# A two-helix minibinder against a plasmid maintenance system killer protein

The binder covers a mostly helical face of the plasmid maintenance system killer protein from the Parcubacteria group. Charged and polar side chains make up much of this surface, with a hydrophobic patch toward one end. Nothing here is measured in a lab: the structures are computed, and each swap's effect is judged from the predicted interface.

Target sequence: MEISFKNEKLKKLCEDYHDLSREYGNKQAEKIMQRIRELQAFENLYDASKLPQLKLHPLKGNYSGCFAVNLIQPYRMIFEPLNGAVADYTTITKIKIIEPRTDYH

Starting binder: MRRRARRRRLRAAAHVVIQQFMDQFNAIKRRAYARGGPGYKEEIRLVDEIELFILKLFAKILRRLQ

Predicted structure:
Amino acid sequence: MEISFKNEKLKKLCEDYHDLSREYGNKQAEKIMQRIRELQAFENLYDASKLPQLKLHPLKGNYSGCFAVNLIQPYRMIFEPLNGAVADYTTITKIKIIEPRTDYH
Amino acid sequence: MRRRARRRRLRAAAHVVIQQFMDQFNAIKRRAYARGGPGYKEEIRLVDEIELFILKLFAKILRRLQ
């Protein structure tokens, strides 16, 4: 999928393993980068949802319209679709990373 | 059907193989980062390129196994 970020600062953070590791620790940084590569590699959200490790699911409340994937527990990565319909994952081909790592509840 | 069961087994095996590759690439990146010095950033960039290529291939294989 086409991957974008909430802002340029977040994009640069997620592109630099050293900076990301300094922010979140080595293991979480590795997982964050792996999830971004996985999401980037699949053509649409439906195909990405087939990776059981992601635990891909839609969010409610303040993040309604967004999705989460698992990192190292209890942390999640949050992103929003930039195109398509939330009810049809095959139509979602562009996403924006909102939270590279958060403890969403 | 035997065909559906075979496809499920192949998908499960593909997931295991992919995670093994990711673990090895992460180990290579950790060593490059810890070593530092000239060329470590290029080594990390090369590993990232290989990683994305393998994941794209895996995505195509999984789609064919659905």

In the starting model, the binder's first helix runs past the target's Pro52, Gln34, Glu30, Tyr17 and His18. Its second helix lies along the target's Arg37, Ala41 and Phe42, reaching Glu43 and Asp47. Every swap is in the binder, and each step is compared with the parent sequence, the best design up to that point.

## Tyr33→His + Glu51→Tyr

The prediction for Tyr33→His + Glu51→Tyr against the target is unfavorable. In the parent sequence, binder Tyr33 rests against the target's Tyr17 and His18, while binder Glu51 forms a salt bridge with the target's Arg37. The variant cannot be placed reliably, so its contacts are unknown. Either the smaller ring or the lost charge could be responsible, and both swaps are dropped.

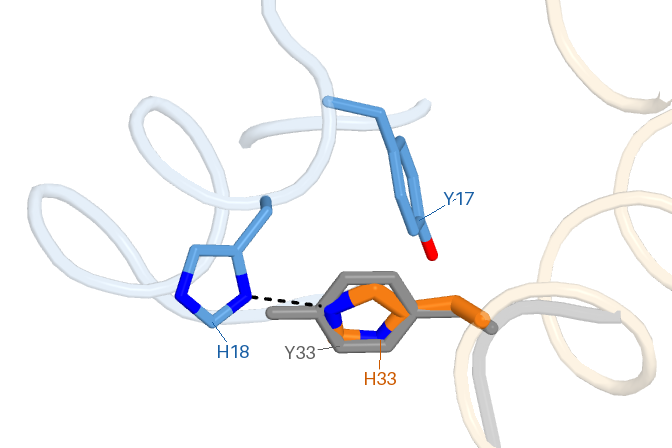
Tyr33→His near target Tyr17 and His18, with the old side chain gray, the new one orange and target residues blue. Dashes in these pictures mark polar contacts in a single prediction; the discussion ignores those that don't recur across predictions.

## Arg30→Lys + Tyr33→Lys

What Arg30→Lys + Tyr33→Lys does to predicted binding is weaken it sharply. Binder Arg30 normally pairs with the target's Glu30. Lysine keeps that charge but lacks arginine's broad hydrogen-bonding head, and at position 33 it offers no ring to the target's Tyr17 and His18. No trustworthy pose emerges, the two effects cannot be separated, and neither swap is kept.

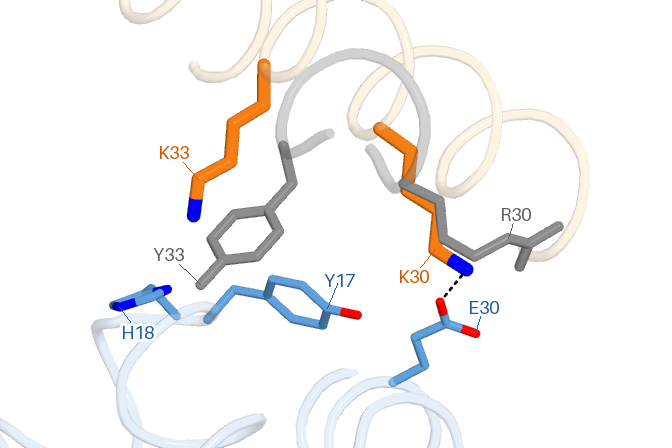
Arg30→Lys + Tyr33→Lys beside target Tyr17, His18 and Glu30.

## Glu51→Arg

Here Glu51→Arg lowers predicted binding. The swap reverses the charge of a side chain that pairs with the target's Arg37. The variant's placement is uncertain, but replacing an attraction with a repulsion is a likely explanation. Glu51 stays.

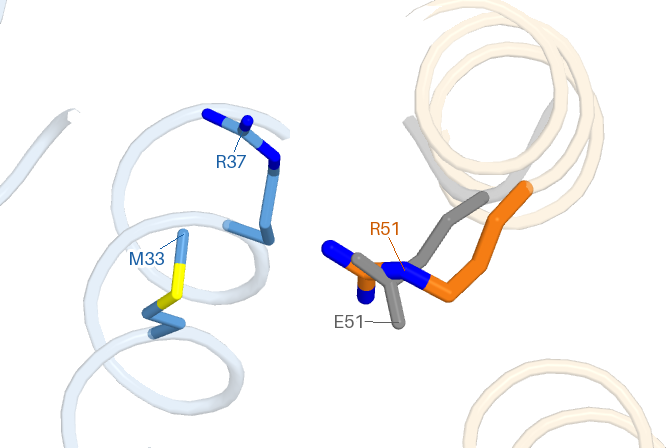
Glu51→Arg near target Met33 and Arg37, with the variant laid onto the earlier design's pose.

## Leu62→Gly

Leu62→Gly sends expected affinity down. Binder Leu62 leans on the target's Phe42, and glycine has no side chain to take its place. New contacts from binder Leu55 to target Ala41 and from binder Arg63 to target Asp47 do not compensate. Lost hydrophobic cover and glycine's tendency to loosen a helix may both contribute. The swap is dropped.

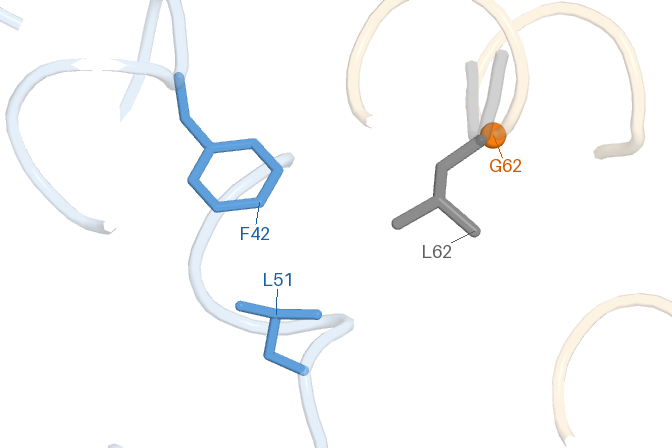
Leu62→Gly beside target Phe42 and Leu51.

## Leu55→Met

Against the target, Leu55→Met makes for an essentially unchanged binder in the model. Leucine touches the target's Arg37 and Glu38, whereas methionine touches Glu38 and Ala41. One hydrophobic side chain seems to stand in for another of similar size, and the parent sequence keeps Leu55.

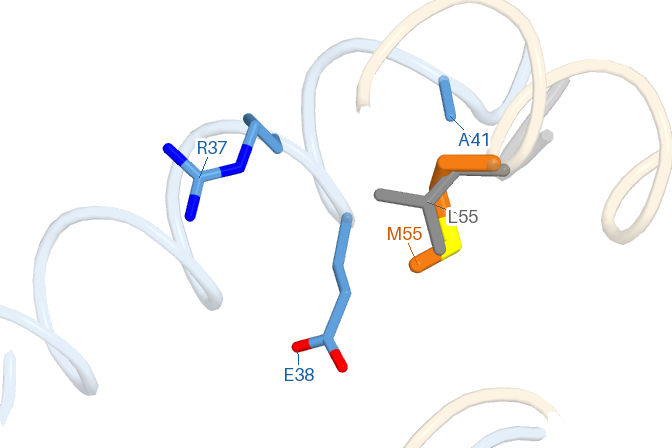
Leu55→Met with target Arg37, Glu38 and Ala41.

## Glu51→Lys

With Glu51→Lys, the modelled binder appears to bind the target far less tightly. As with arginine, a positive charge replaces the acidic partner of the target's Arg37, and the model finds no dependable arrangement. Together these single swaps suggest that position 51 should stay negative, and Glu51 is retained.

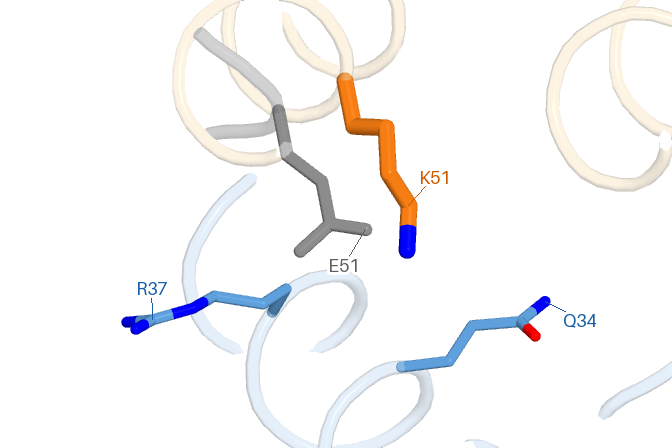
Glu51→Lys near target Gln34 and Arg37.

## Tyr40→Glu

The prediction for Tyr40→Glu is strongly favorable. Binder Tyr40 has no lasting contact with the target, but glutamate lies against the target's His18 and hydrogen bonds to it. A carboxylate suits a histidine ring, which can donate a hydrogen bond, so the gain plausibly comes from this added anchor. Elsewhere, binder Asn26 takes over from Gln19 in bonding to the target's Gln34, and binder Leu55 reaches target Ala41. Glu40 joins the parent sequence.

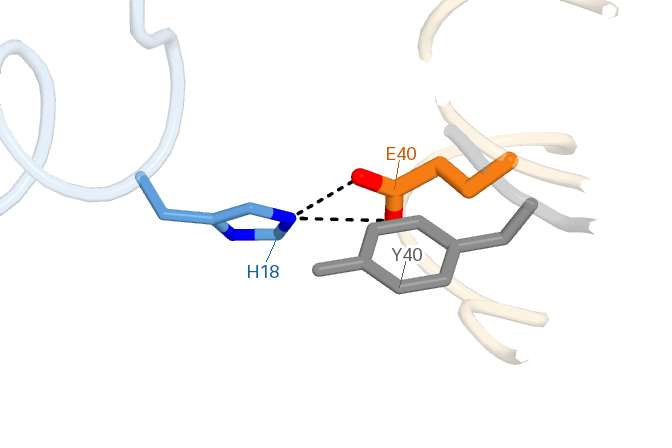
Tyr40→Glu next to target His18.

## Ile18→Val

What Ile18→Val does to computed binding is weaken it greatly. Binder Ile18 only grazes the target's Leu51, and the shorter valine loses that touch. Binder Leu55 also leaves target Ala41. These small changes hardly explain so large a drop, though isoleucine may help hold the binder's helices together. Ile18 stays.

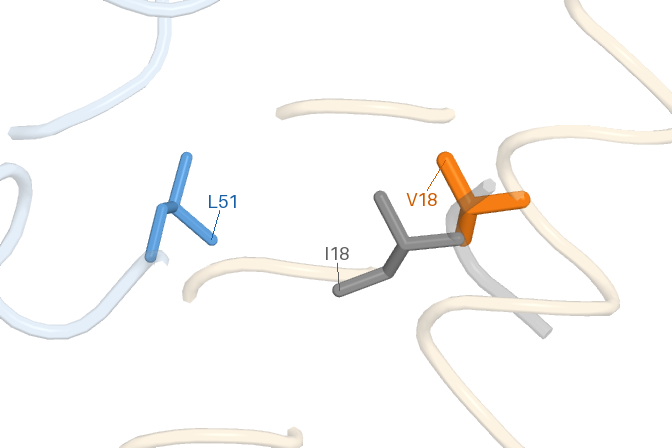
Ile18→Val near target Leu51.

## Asn26→Asp + Asp48→Gly + Glu51→Tyr

Here Asn26→Asp + Asp48→Gly + Glu51→Tyr lowers predicted binding steeply. Binder Asp48 and Glu51 both form salt bridges with the target's Arg37, and both charges are removed. Binder Asn26, which bonds to target Gln34, becomes an acid at a position beside the target's acidic Glu30. Any of these could hurt, and the variant's pose is too uncertain to interpret. None is carried forward.

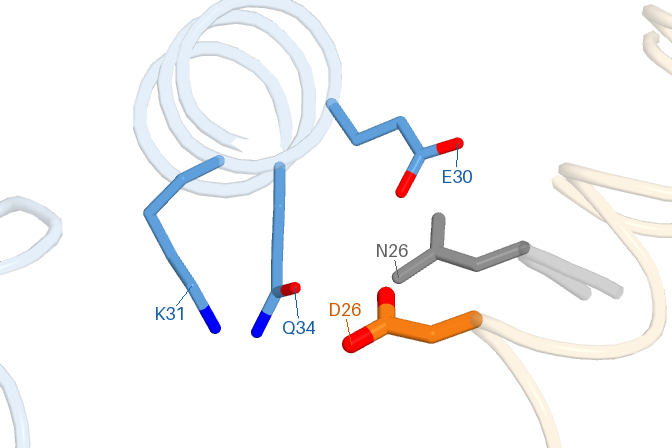
Asn26→Asp near target Glu30, Lys31 and Gln34.

## Glu40→Lys + Glu51→Met + Leu55→His

Expected affinity falls a long way with Glu40→Lys + Glu51→Met + Leu55→His. Binder Lys40 does not engage the target's His18, Met51 touches the target's Arg37 without a salt bridge, and His55 keeps target Arg37 and Glu38 but loses Ala41. Other contacts shift too, including a loss between binder His15 and target Pro52. The result fits the earlier evidence for acids at binder positions 40 and 51, without isolating either. All three swaps are dropped.

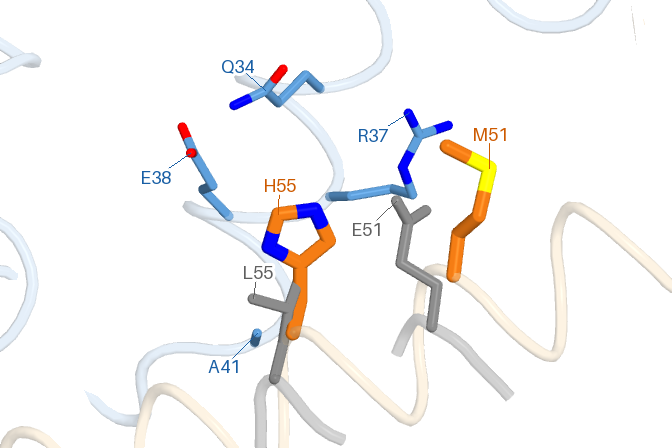
Leu55→His + Glu51→Met with target Gln34, Arg37, Glu38 and Ala41.

## Asn26→Tyr

Against the target, Asn26→Tyr makes for a much worse predicted binder. Asparagine touches the target's Glu30 and hydrogen bonds to Gln34. Tyrosine lies against both and bonds to their backbone, which looks productive, but binder Arg30 now sits near the target's likewise positive Lys27. The bulky ring may push the helix into a poorer position, although the contacts alone do not settle this. Asn26 stays.

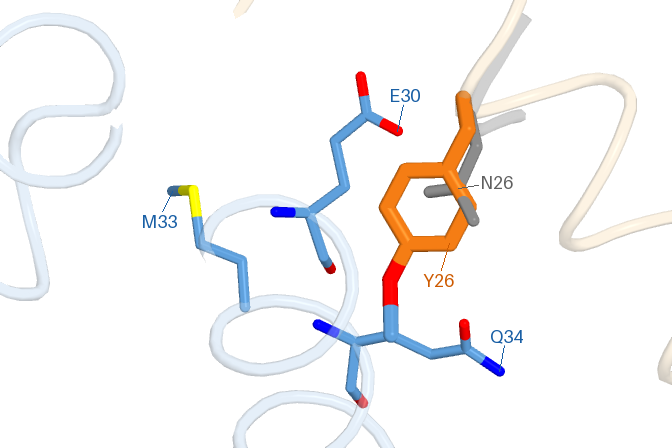
Asn26→Tyr beside target Glu30, Met33 and Gln34.

## Met22→Gln

With Met22→Gln, the binder is predicted to hold the target more tightly. Glutamine preserves methionine's contact with the target's Gln34 and adds a hydrogen bond to the target's Glu38. An amide of similar length probably suits this polar spot better than a hydrophobic side chain. Binder Leu55 loses target Ala41 here too, so that contact is a poor guide to outcome. Gln22 enters the parent sequence.

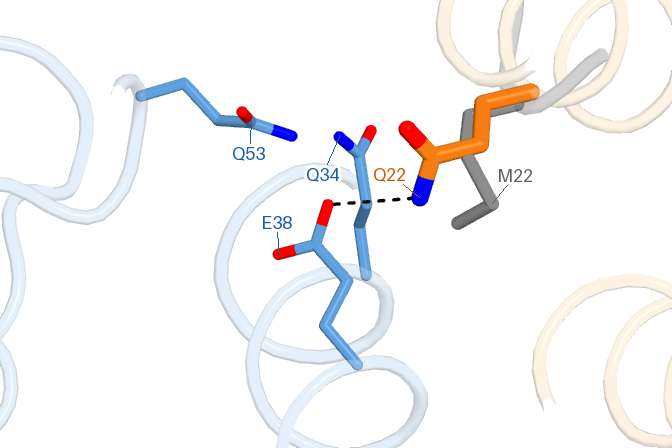
Met22→Gln among target Gln34, Glu38 and Gln53.

## Lys29→Arg + Glu49→Gln

The prediction for Lys29→Arg + Glu49→Gln is favorable. Binder position 29 remains a positive charge near the target's Arg37, and position 49 has no stable target contact before or after. Binder Leu55 regains target Ala41, but the contacts give no clear reason for the improvement or for crediting either swap. Both are carried forward.

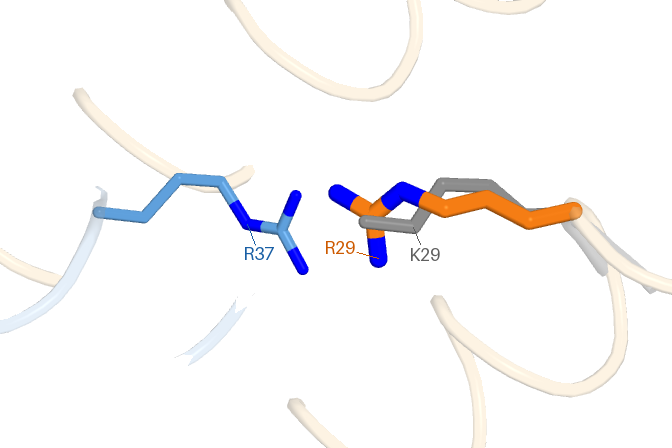
Lys29→Arg near target Arg37.

## Gln66→Asp

What Gln66→Asp does to modelled binding is leave it about as is. The binder's terminal Gln66 brushes the target's Tyr46, Asp47 and Lys50. Aspartate hydrogen bonds to Tyr46 and forms a salt bridge with Lys50, yet brings no clear benefit, perhaps because bonds at a flexible chain end compete with water. The parent sequence is unchanged.

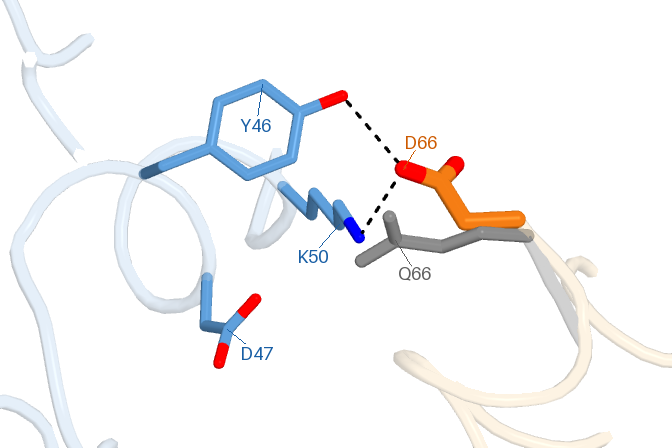
Gln66→Asp with target Tyr46, Asp47 and Lys50.

## Gln19→Tyr + Arg63→His + Gln66→Asn

Here Gln19→Tyr + Arg63→His + Gln66→Asn keeps predicted binding roughly steady. Binder Tyr19 turns a faint contact with the target's Gln53 into a hydrogen bond. Binder Asn66 settles against target Tyr46 and Lys50 and bonds to Asp47. Binder His63 also bonds to Asp47, but gives up arginine's salt bridges to target Glu43 and Asp47. Gains and losses may cancel, and the set is not adopted.

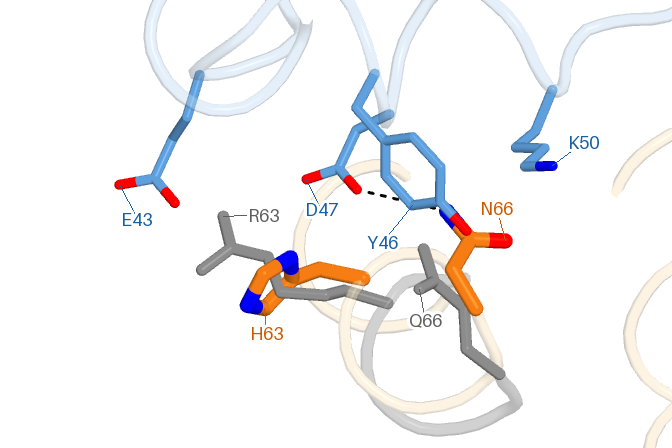
Arg63→His + Gln66→Asn near target Glu43, Tyr46, Asp47 and Lys50.

## Val17→Ile

Expected affinity stays about flat with Val17→Ile. Neither side chain makes a persistent contact with the target, so the extra carbon probably has little to act on. Val17 remains.

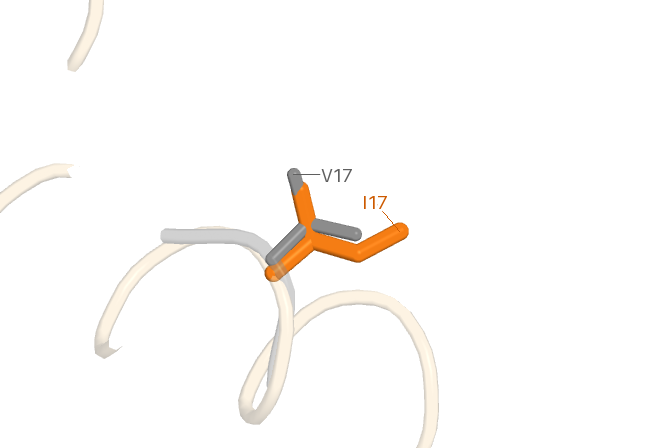
Val17→Ile, with no target residue close enough to be drawn.

## Arg29→Gly + Leu52→Ile + Leu55→Met

Against the target, Arg29→Gly + Leu52→Ile + Leu55→Met makes for a far poorer binder in the model. Binder Gly29 removes a like charge near the target's Arg37, but may destabilize its helix. Binder Ile52 moves from target Gln40 and Ala41 to Arg37, and Met55 only skims target Glu38 and Ala41. Since Met55 alone was neutral in an earlier parent sequence, the other swaps or the combination are likelier causes. None is kept.

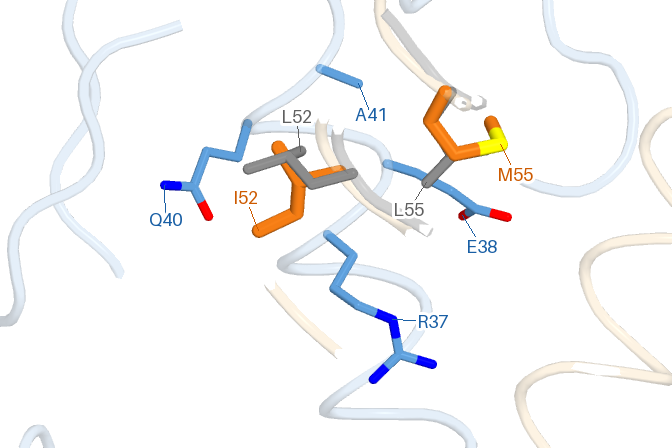
Leu52→Ile + Leu55→Met with target Arg37, Glu38, Gln40 and Ala41.

## Phe58→Tyr + Leu62→Met + Gln66→Asp

With Phe58→Tyr + Leu62→Met + Gln66→Asp, the modelled binder appears to bind the target more tightly. Binder Phe58 has no consistent target contact, whereas Tyr58 nestles against the target's Phe42, Lys50 and Leu51 and hydrogen bonds to the Lys50 backbone. Binder position 62 shifts from target Phe42 to Lys50, and Asp66 again pairs with target Tyr46 and Lys50. Binder Gln22 gains bonds to target Gln34 and Gln53, while binder Leu52, Leu55 and Lys56 give up some packing.

Asp66 alone was neutral, so the gain probably involves Tyr58, Met62 or their combination with it. All three are kept.

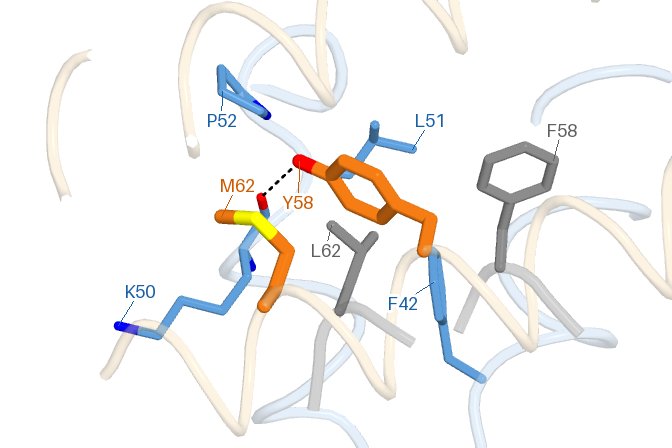
Phe58→Tyr + Leu62→Met with target Phe42, Lys50, Leu51 and Pro52.

## The resulting design

The best design overall carries Met22→Gln + Lys29→Arg + Tyr40→Glu + Glu49→Gln + Phe58→Tyr + Leu62→Met + Gln66→Asp. It is predicted to bind far better than the starting binder, and its interface is modelled with confidence.

Final binder: MRRRARRRRLRAAAHVVIQQFQDQFNAIRRRAYARGGPGEKEEIRLVDQIELFILKLYAKIMRRLD

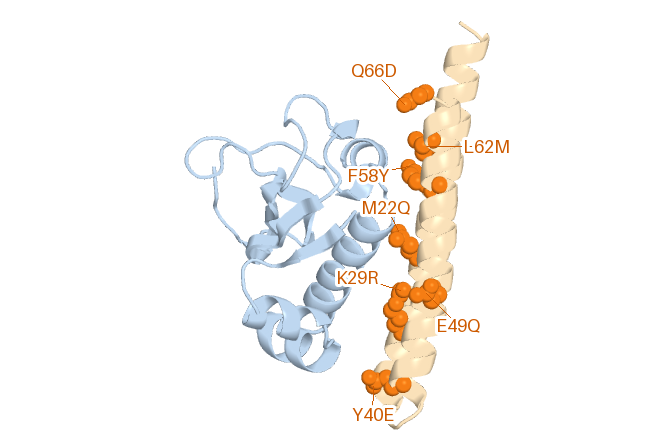
The whole final complex, with the target pale blue, the binder pale orange and side chains that differ from the start as orange spheres.

## What this target wants from a binder

The predictions favor acids facing the target's Arg37 and His18. Binder Glu51 and Asp48 pair with the arginine, with the firmer evidence for Glu51, and Glu40 at the histidine gives the largest single-swap gain. Beside the target's Gln34 and Glu38, they favor amides: glutamine at binder position 22 and asparagine at 26.

Around the target's Ala41, Phe42 and Leu51, the models favor substantial hydrophobic or aromatic side chains: binder Ile18, Leu52, leucine or methionine at 55, and Tyr58 together with Met62. Binder Tyr33 against target Tyr17 and His18, and Arg30 against target Glu30, also look worth preserving, though neither is tested alone.

The predictions disfavor a positive charge at binder position 51, a bulky ring at 26 and shorter side chains at 18 or 62. Every variant that puts glycine into a helix also fares worse. New bonds at the binder's tail bring no clear predicted gain by themselves.